# A nanobody interface on a MoaD/ThiS family protein

A methionine on one of the target's strands sat in the middle of this site, with a leucine nearby and loops carrying charged residues around it. The target was a MoaD/ThiS family protein from Rhodospirillales, possibly a single domain of it, and the binder was a 117-residue nanobody. All structures were computer models, and every effect on binding was predicted from them rather than measured.

Target sequence: MPATSRIRWYPPLDSVKGRETELVLEAPILMGELLKRFCREDAALQRFIPAGMENGDVAGFMVLQGETLLRPTDTVEPGANLDILSAIDGG

Starting nanobody: QVQLAESGGGLVQPGGSLRLSCSASGGTSGIQLYGWYRQAPGKQRELVASISGSSGSYTNYADSVKGRFTISRDNVEKRVYLEMNNLKPEDTAVYYCNAVRGYEQYWGQGTQVTVSS

A model of the two together, with the target as the first chain:
């Protein structure tokens, strides 16, 4: 079922996305695919991606659901709330 | 193998202060984030504060502790600190040091903080 997920962006990512993004998810999505969608929708996020980050690896971001660190292959359910932090001290 | 050890917990009166320390050892290169979590009895463990692992330029806080707690690092001594001021009974919990490298998390054993008159 579609549901609103809330994404909290931590510095320095909040300079691009603001502190929160609300997103209606229509269906479950892989964490890696969700991040790629954000990077396609907002190219400024790409400066936080390491040069070698290809083939589904989003190692420039750390995604937490509560205390759980999500891997790119973990599923985000509609209505899940996420904290996203930069893995790279990009300034 | 990253190893984390907390110290500095204890019993303190409301309004008091404590400084928690976390020493990191066992090959700390590449740690991207250090954090403090806490778990009160009957509650889930929650993020309290985090700090970027390389420069320490970026800090984050739970809304319930903003303005009262400060996270900081000492790269030379490989320590992470949580300075807790104006403590309240609701801050009573076991506090855990946390580190993230890649897709792995490392946890300390926890240190008890009790705020009671």
């Amino acid at each position: 079922m579609p549901a609103t997920s809330r994404i909290r962006w931590y510095p320095p990512l909040d300079s691009v996305k603001g502190r929160e993004t609300e997103l209606v998810l229509e269906a479950p999505i892989l964490m890696g695919e969700l991040l790629k969608r954000f990077c396609r929708e907002d190219a400024a996020l790409q400066r936080f991606i390491p040069a070698g980050m290809e083939n589904g690896d989003v190692a420039g971001f750390m995604v937490l659901q509560g205390e759980t660190l999500l891997r790119p292959t973990d599923t985000v359910e509609p209505g899940a709330n996420l904290d996203i932090l930069s893995a790279i001290d990009g300034g | 193998q990253v190893q984390l050890a907390e110290s500095g917990g204890g019993l303190v009166q409301p309004g008091g202060s404590l400084r928690l320390s976390c020493s990191a050892s066992g090959g700390t290169s590449g740690i991207q984030l250090y954090g403090w979590y806490r778990q009160a009895p009957g509650k889930q463990r929650e993020l309290v504060a985090s700090i970027s692992g390389s420069s320490g330029s970026y800090t984050n806080y739970a809304d319930s502790v903003k303005g009262r707690f400060t996270i900081s690092r000492d790269n030379v001594e490989k320590r992470v600190y949580l300075e807790m001021n104006n403590l309240k009974p609701e801050d009573t919990a076991v506090y855990y040091c946390n580190a993230v490298r890649g897709y792995e998390q490392y946890w300390g054993q926890g240190t008890q903080v009790t705020v009671s008159s």

Numbering runs sequentially along each chain and follows no antibody scheme. Each candidate was made from, and compared with, the best design so far, called the reference. At the start, the binder's Gln32, Leu33 and Val100 lay against that methionine, Met62, while CDR2 met the target's Asp89 and CDR3 reached its Glu67–Pro72 loop.

## CDR2 and the target's C-terminal tail

For Ser55Ala, Ser57Asn and Tyr58Phe together, predicted binding to the target was lower. In the reference, the binder's Ser55 hydrogen-bonded to the target's Asp89, Ser57 grazed it, and Tyr58 rested against it and Pro12. The candidate had no reliable pose, so the effect of losing these hydroxyls could not be traced.

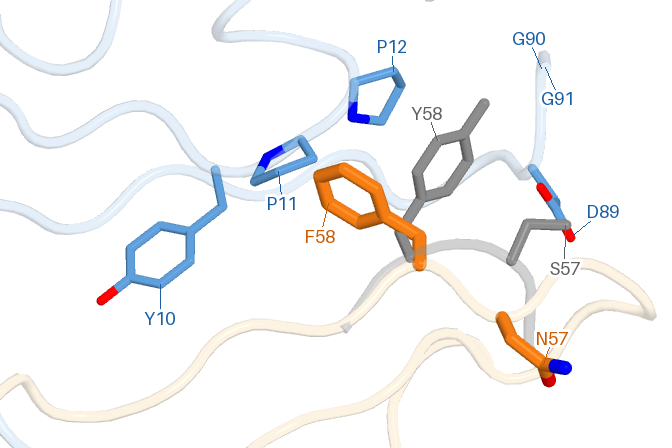
Tyr58Phe and Ser57Asn laid onto the reference pose near the target's Pro12 and Asp89, with old side chains gray, new ones orange and target residues blue. Each close-up shows one of several predicted models, with close polar atoms joined by dashes; the text follows the consensus of the predictions, so the two can differ.

In the Ser29Asp, Gly53Ser and Tyr58Gly variant, the modelled association was weaker than in the reference. Of the original residues, only Tyr58 had held steady contact with the target. Glycine left nothing to cover the target's Pro12, a plausible cost, but the pose was uncertain and the other edits may have contributed.

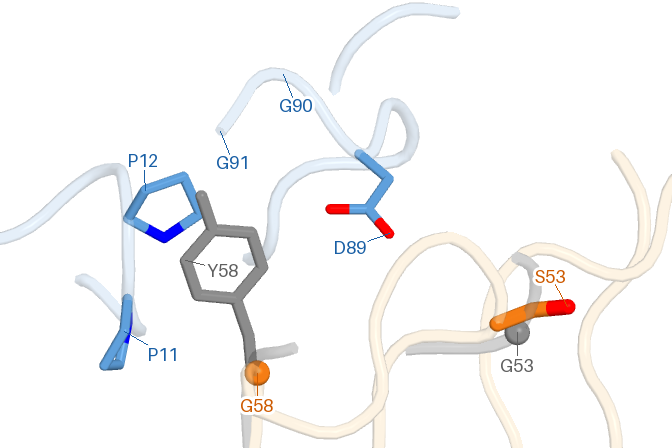
Tyr58Gly and Gly53Ser laid onto the reference pose beside the target's Pro11, Pro12 and Asp89.

When Gln32Asn, Ser54Gly and Tyr103Met were introduced, the predicted complex was much weaker. The edits spanned all three CDRs: Gln32 had touched the target's Met62, Ser54 had hydrogen-bonded to Asp89, and Tyr103 had lain against Arg71 and Pro72. No dependable pose emerged, and no single edit could be blamed.

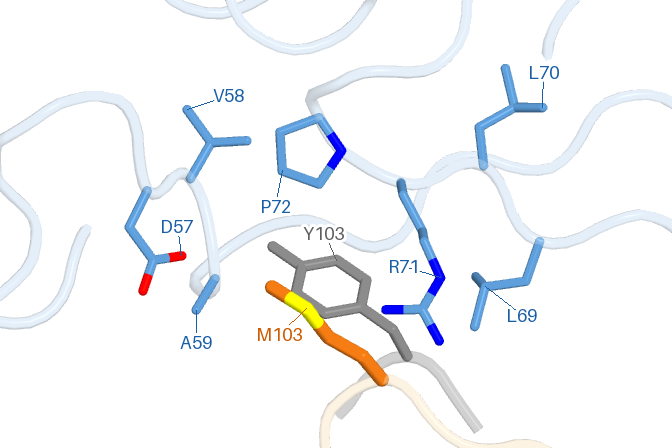
Tyr103Met laid onto the reference pose near the target's Val58, Arg71 and Pro72.

For Ser54Gly, Ser55Pro and Thr59Asn, computed binding was lower. Both serines had hydrogen-bonded to the target's Asp89, whereas Thr59 only brushed Pro11. Glycine loosens a loop, and proline constrains it while removing a backbone donor, so CDR2 may have changed shape. The model gave no trustworthy placement to confirm this.

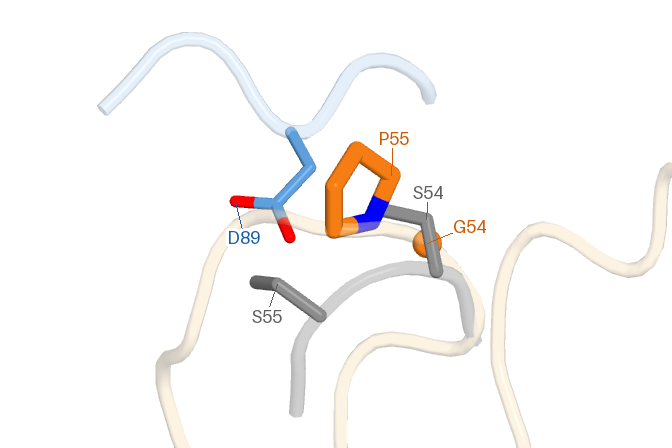
Ser55Pro and Ser54Gly laid onto the reference pose beside the target's Asp89.

## The central strands and their flanks

In the Gln105Lys variant, the predicted association was far weaker than in the reference. Gln105 of CDR3 had hydrogen-bonded to the backbone of the target's Glu67 and leaned on Leu69. The candidate found no convincing pose, which suggested that a neutral amide suited this spot better than a positive charge, despite the nearby glutamate.

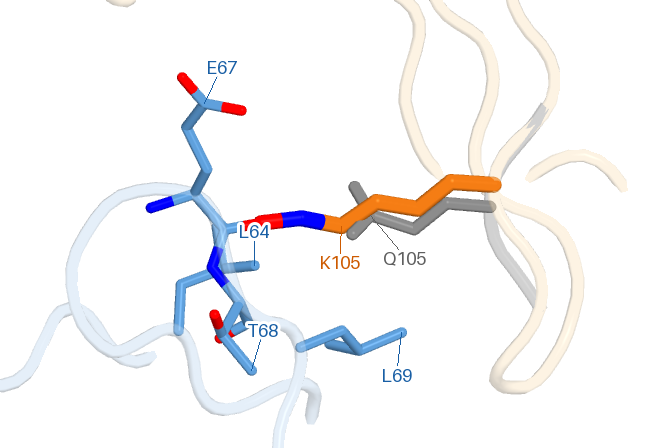
Gln105Lys beside the target's Glu67, Thr68 and Leu69.

When Ser52Ile, Ser55Tyr and Tyr58Ile were introduced, the modelled complex was about as tight, and the reference was kept. Ser52 had scarcely reached the target's Asp89, while Ile52 settled against Ala87. Ile58 preserved the tyrosine's contacts with Pro12 and Asp89. Tyr55 made no lasting contact, and the hydrogen bonds from binder positions 54 and 55 to Asp89 vanished. New packing may have offset their loss.

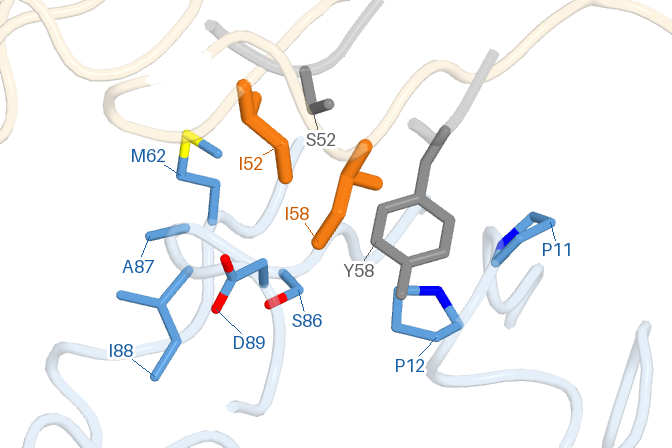
Tyr58Ile and Ser52Ile near the target's Pro12, Ala87 and Asp89.

For Val100Ala, predicted binding was much lower. Val100 of CDR3 had pressed against the target's Met62. Alanine is two methyl groups smaller and probably left this greasy surface poorly covered, although the candidate's pose was too uncertain to show it.

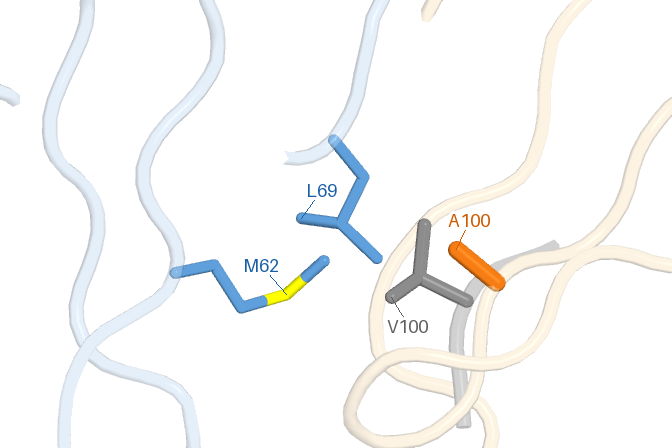
Val100Ala near the target's Met62 and Leu69.

In the Leu33Phe variant, the computed association was far stronger than in the reference. Leu33 of CDR1 had touched the target's Met62 and Leu85. Phenylalanine kept these and extended to Gly60, Phe61, Ser86 and Ala87, while the binder's Asn60 also reached Leu85. The broad, flat ring apparently covered a hydrophobic patch that leucine had only partly filled. This candidate became the reference.

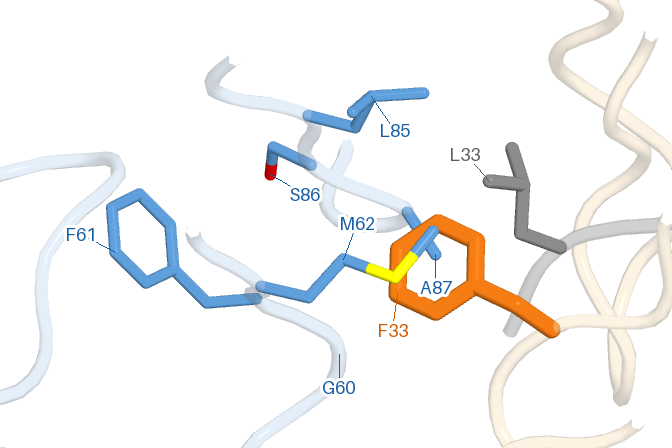
Leu33Phe among the target's Gly60, Phe61, Met62, Leu85, Ser86 and Ala87.

When Phe33Met, Tyr58Ile and Val100Tyr were introduced, the predicted complex was much weaker. Met33 reached only the target's Met62 and Leu85, as leucine had. Ile58 stayed near Ile88 and Asp89 but lost Pro12, Ala87 and the hydrogen bond to Asp89, which the binder's Ser52 now supplied. Tyr100 spread from Met62 onto Leu64 and Leu69, while the binder's Arg45 and Gln105 stopped packing against Glu67 and Leu69, respectively. Losing the ring at position 33 was a likely cause, though it was not isolated.

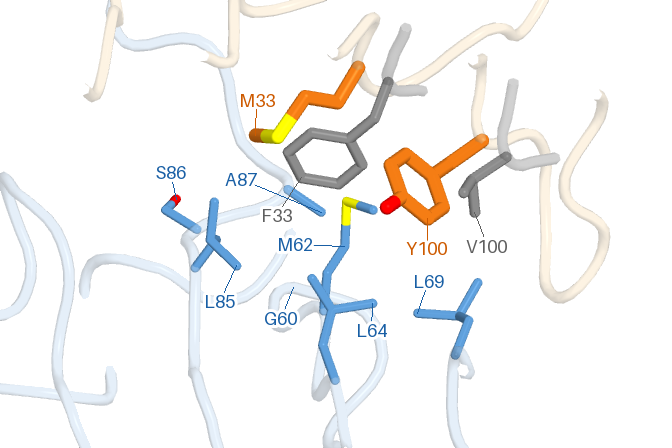
Phe33Met and Val100Tyr near the target's Met62, Leu64, Leu69 and Leu85.

## CDR1 and CDR3 around the target's Val58 loop

For Gln32Asn alone, modelled binding was much lower. With Phe33 beside it, Gln32 had lain against the target's Val58 and Gly60. Asparagine, one methylene shorter, may have fallen short of them in this arrangement, but no credible pose was available to check.

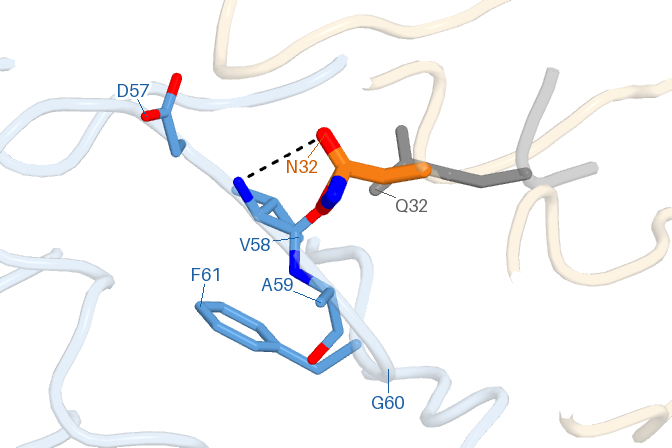
Gln32Asn beside the target's Val58, Ala59 and Gly60.

In the Gln32Tyr, Tyr58Phe and Gly102Leu variant, the predicted association was weaker than in the reference. Tyr32 met the target's Met62 and Ala87 instead of Val58 and Gly60. Phe58 lay on Pro11, Pro12 and Asp89 without the former hydrogen bond, and Leu102, like the glycine, hardly met the target. The binder's Phe33 lost Phe61, Ser86 and Ala87, perhaps because the new neighbouring ring competed for its patch.

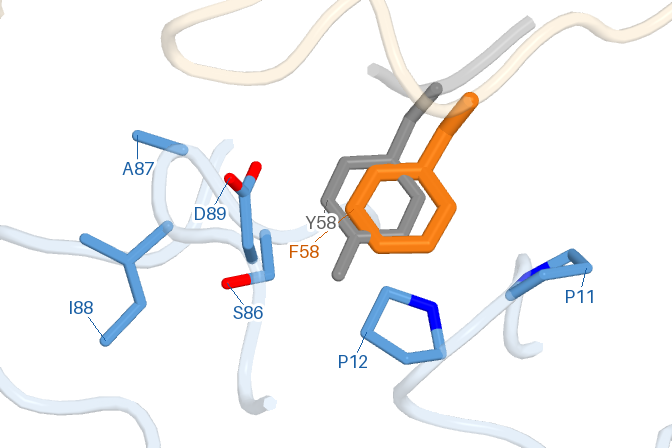
Tyr58Phe near the target's Pro11, Pro12 and Asp89.

When Gly102Asp was introduced, the computed complex was much weaker and had no reliable pose. Gly102 had only skimmed the target's Val58 and Leu69, so lost contacts explained little. A charge beside those nonpolar residues, or reduced freedom in the CDR3 backbone, could have been responsible.

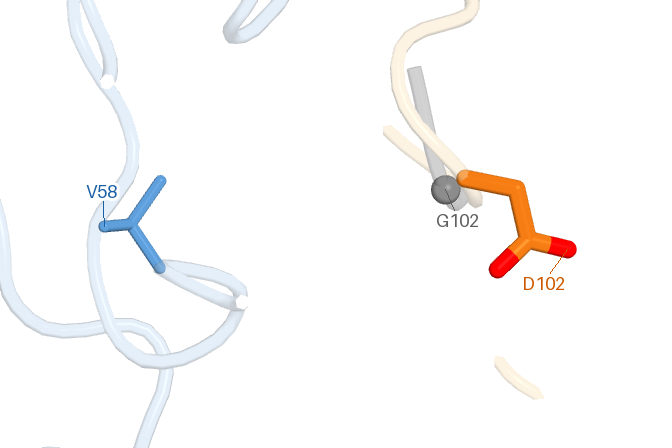
Gly102Asp near the target's Val58.

For Gln32Arg, Phe33Leu and Tyr58Asn, predicted binding was much lower, and the nanobody docked differently. Arg32 left the target's Val58 and Gly60 to touch Leu64, hydrogen-bond to the Gly66 backbone and form a salt bridge with Asp83. Leu33 moved from the central patch to Leu69, and Asn58 left the Asp89 region to hydrogen-bond to Thr68. The new polar contacts apparently could not replace the original fit.

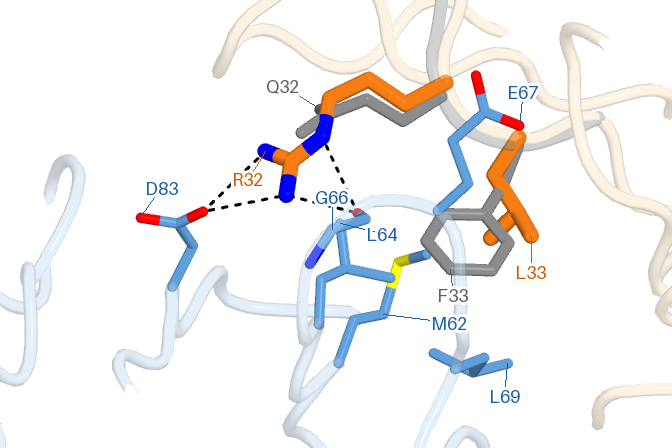
Phe33Leu and Gln32Arg near the target's Leu64, Gly66, Leu69 and Asp83, with the old binder laid onto the new pose.

In the Phe33Leu, Ser52Asn and Tyr103Leu variant, the modelled association was far weaker than in the reference. Phe33 had covered the central patch, and Ser52 had touched the target's Ala87. Tyr103 had lain against Val58, Arg71 and Pro72, hydrogen-bonding to Arg71 and the Met53 backbone. No clear pose formed. Leu33 had already been predicted to bind less well than Phe33, which probably explained at least part of the drop.

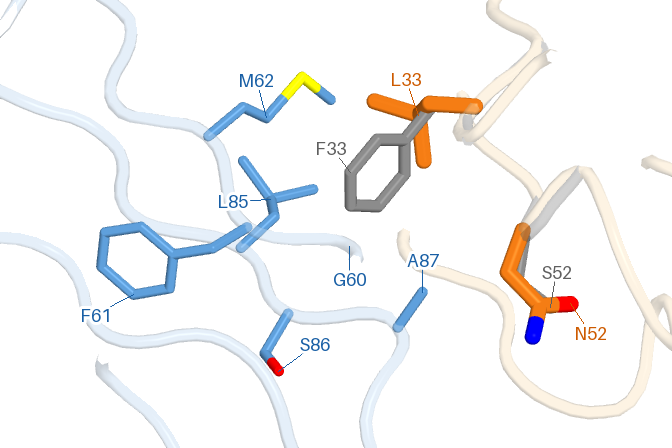
Phe33Leu and Ser52Asn laid onto the reference pose near the target's Met62, Leu85 and Ala87.

## The surface between the target's Val58 and Ala87

When Ser54Phe, Gly56Ser and Tyr58Val were introduced, the predicted complex was much tighter. Ser54 had made no steady contact in the reference, whereas Phe54 lay across the target's Val58 and Ala87. Position 56 stayed out of contact, and the binder's new Val58 touched only Asp89, giving up the tyrosine's wider packing and hydrogen bond. The binder's Ser52 and Asn60 gained hydrogen bonds to the backbones of Ala87 and Pro11, respectively, while Asn60 left Leu85 and Val100 left Met62.

The added ring and the backbone bonds were plausible sources of the gain, but the edits were not tested separately. All three were carried into the new reference.

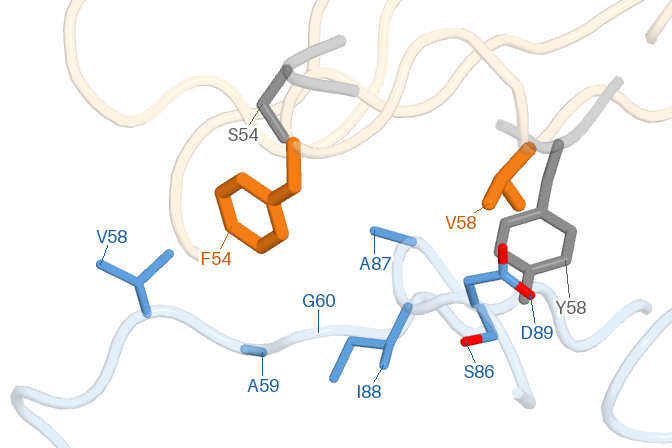
Tyr58Val and Ser54Phe near the target's Val58, Ala87 and Asp89.

For Gln32Asn on this background, computed binding held about steady, and the reference was kept. Gln32 had touched the target's Val58 and hydrogen-bonded to the Ala59 backbone, and Asn32 retained only the hydrogen bond. The same edit had been costly earlier, so its effect depended on context. Possibly Phe54 now covered the target's Val58 well enough to make the longer side chain dispensable.

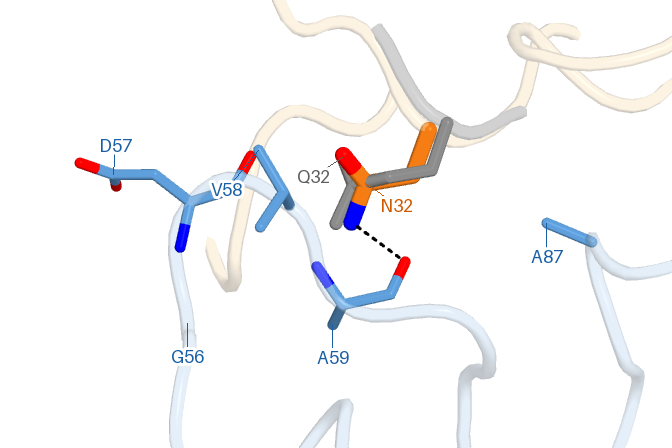
Gln32Asn beside the target's Val58 and Ala59.

## What the target favored

The best design carried Leu33Phe, Ser54Phe, Gly56Ser and Tyr58Val. It was predicted to bind far better than the starting nanobody, with a confidently modelled interface.

Final nanobody: QVQLAESGGGLVQPGGSLRLSCSASGGTSGIQFYGWYRQAPGKQRELVASISGFSSSVTNYADSVKGRFTISRDNVEKRVYLEMNNLKPEDTAVYYCNAVRGYEQYWGQGTQVTVSS

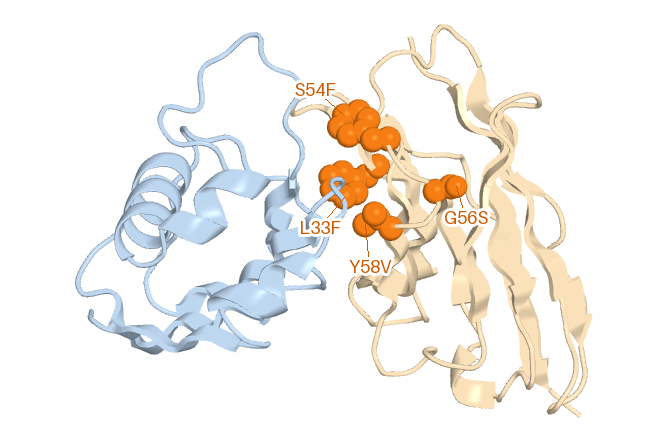
The whole final complex, with the target pale blue, the binder pale orange and the side chains that differ from the start as orange spheres.

The predictions favored, most clearly, phenylalanine at binder position 33, covering the target's Phe61, Met62 and Leu85–Ala87. They also favored a CDR2 combining a ring at 54, over the target's Val58 and Ala87, with serine at 52 and valine at 58. Hydrogen bonds from CDR2 to the target's Asp89 appeared replaceable.

In CDR3, the favored residues were valine at 100 and a neutral glutamine at 105, both finally against the target's Leu69, along with glycine at 102. Tyr103 stayed on the target's Arg71 and Pro72, though it was never edited alone. Glutamine was the safer choice at binder position 32. Unedited residues supplied salt bridges: the binder's Arg45 to Glu67, Asp63 to Arg8 and Arg19, and Glu104 to Arg71.

The predictions argued against a nonaromatic replacement such as leucine at binder position 33, alanine at 100, aspartate at 102 and lysine at 105. Less certainly, they disfavored a bulky residue at 32 that could crowd Phe33.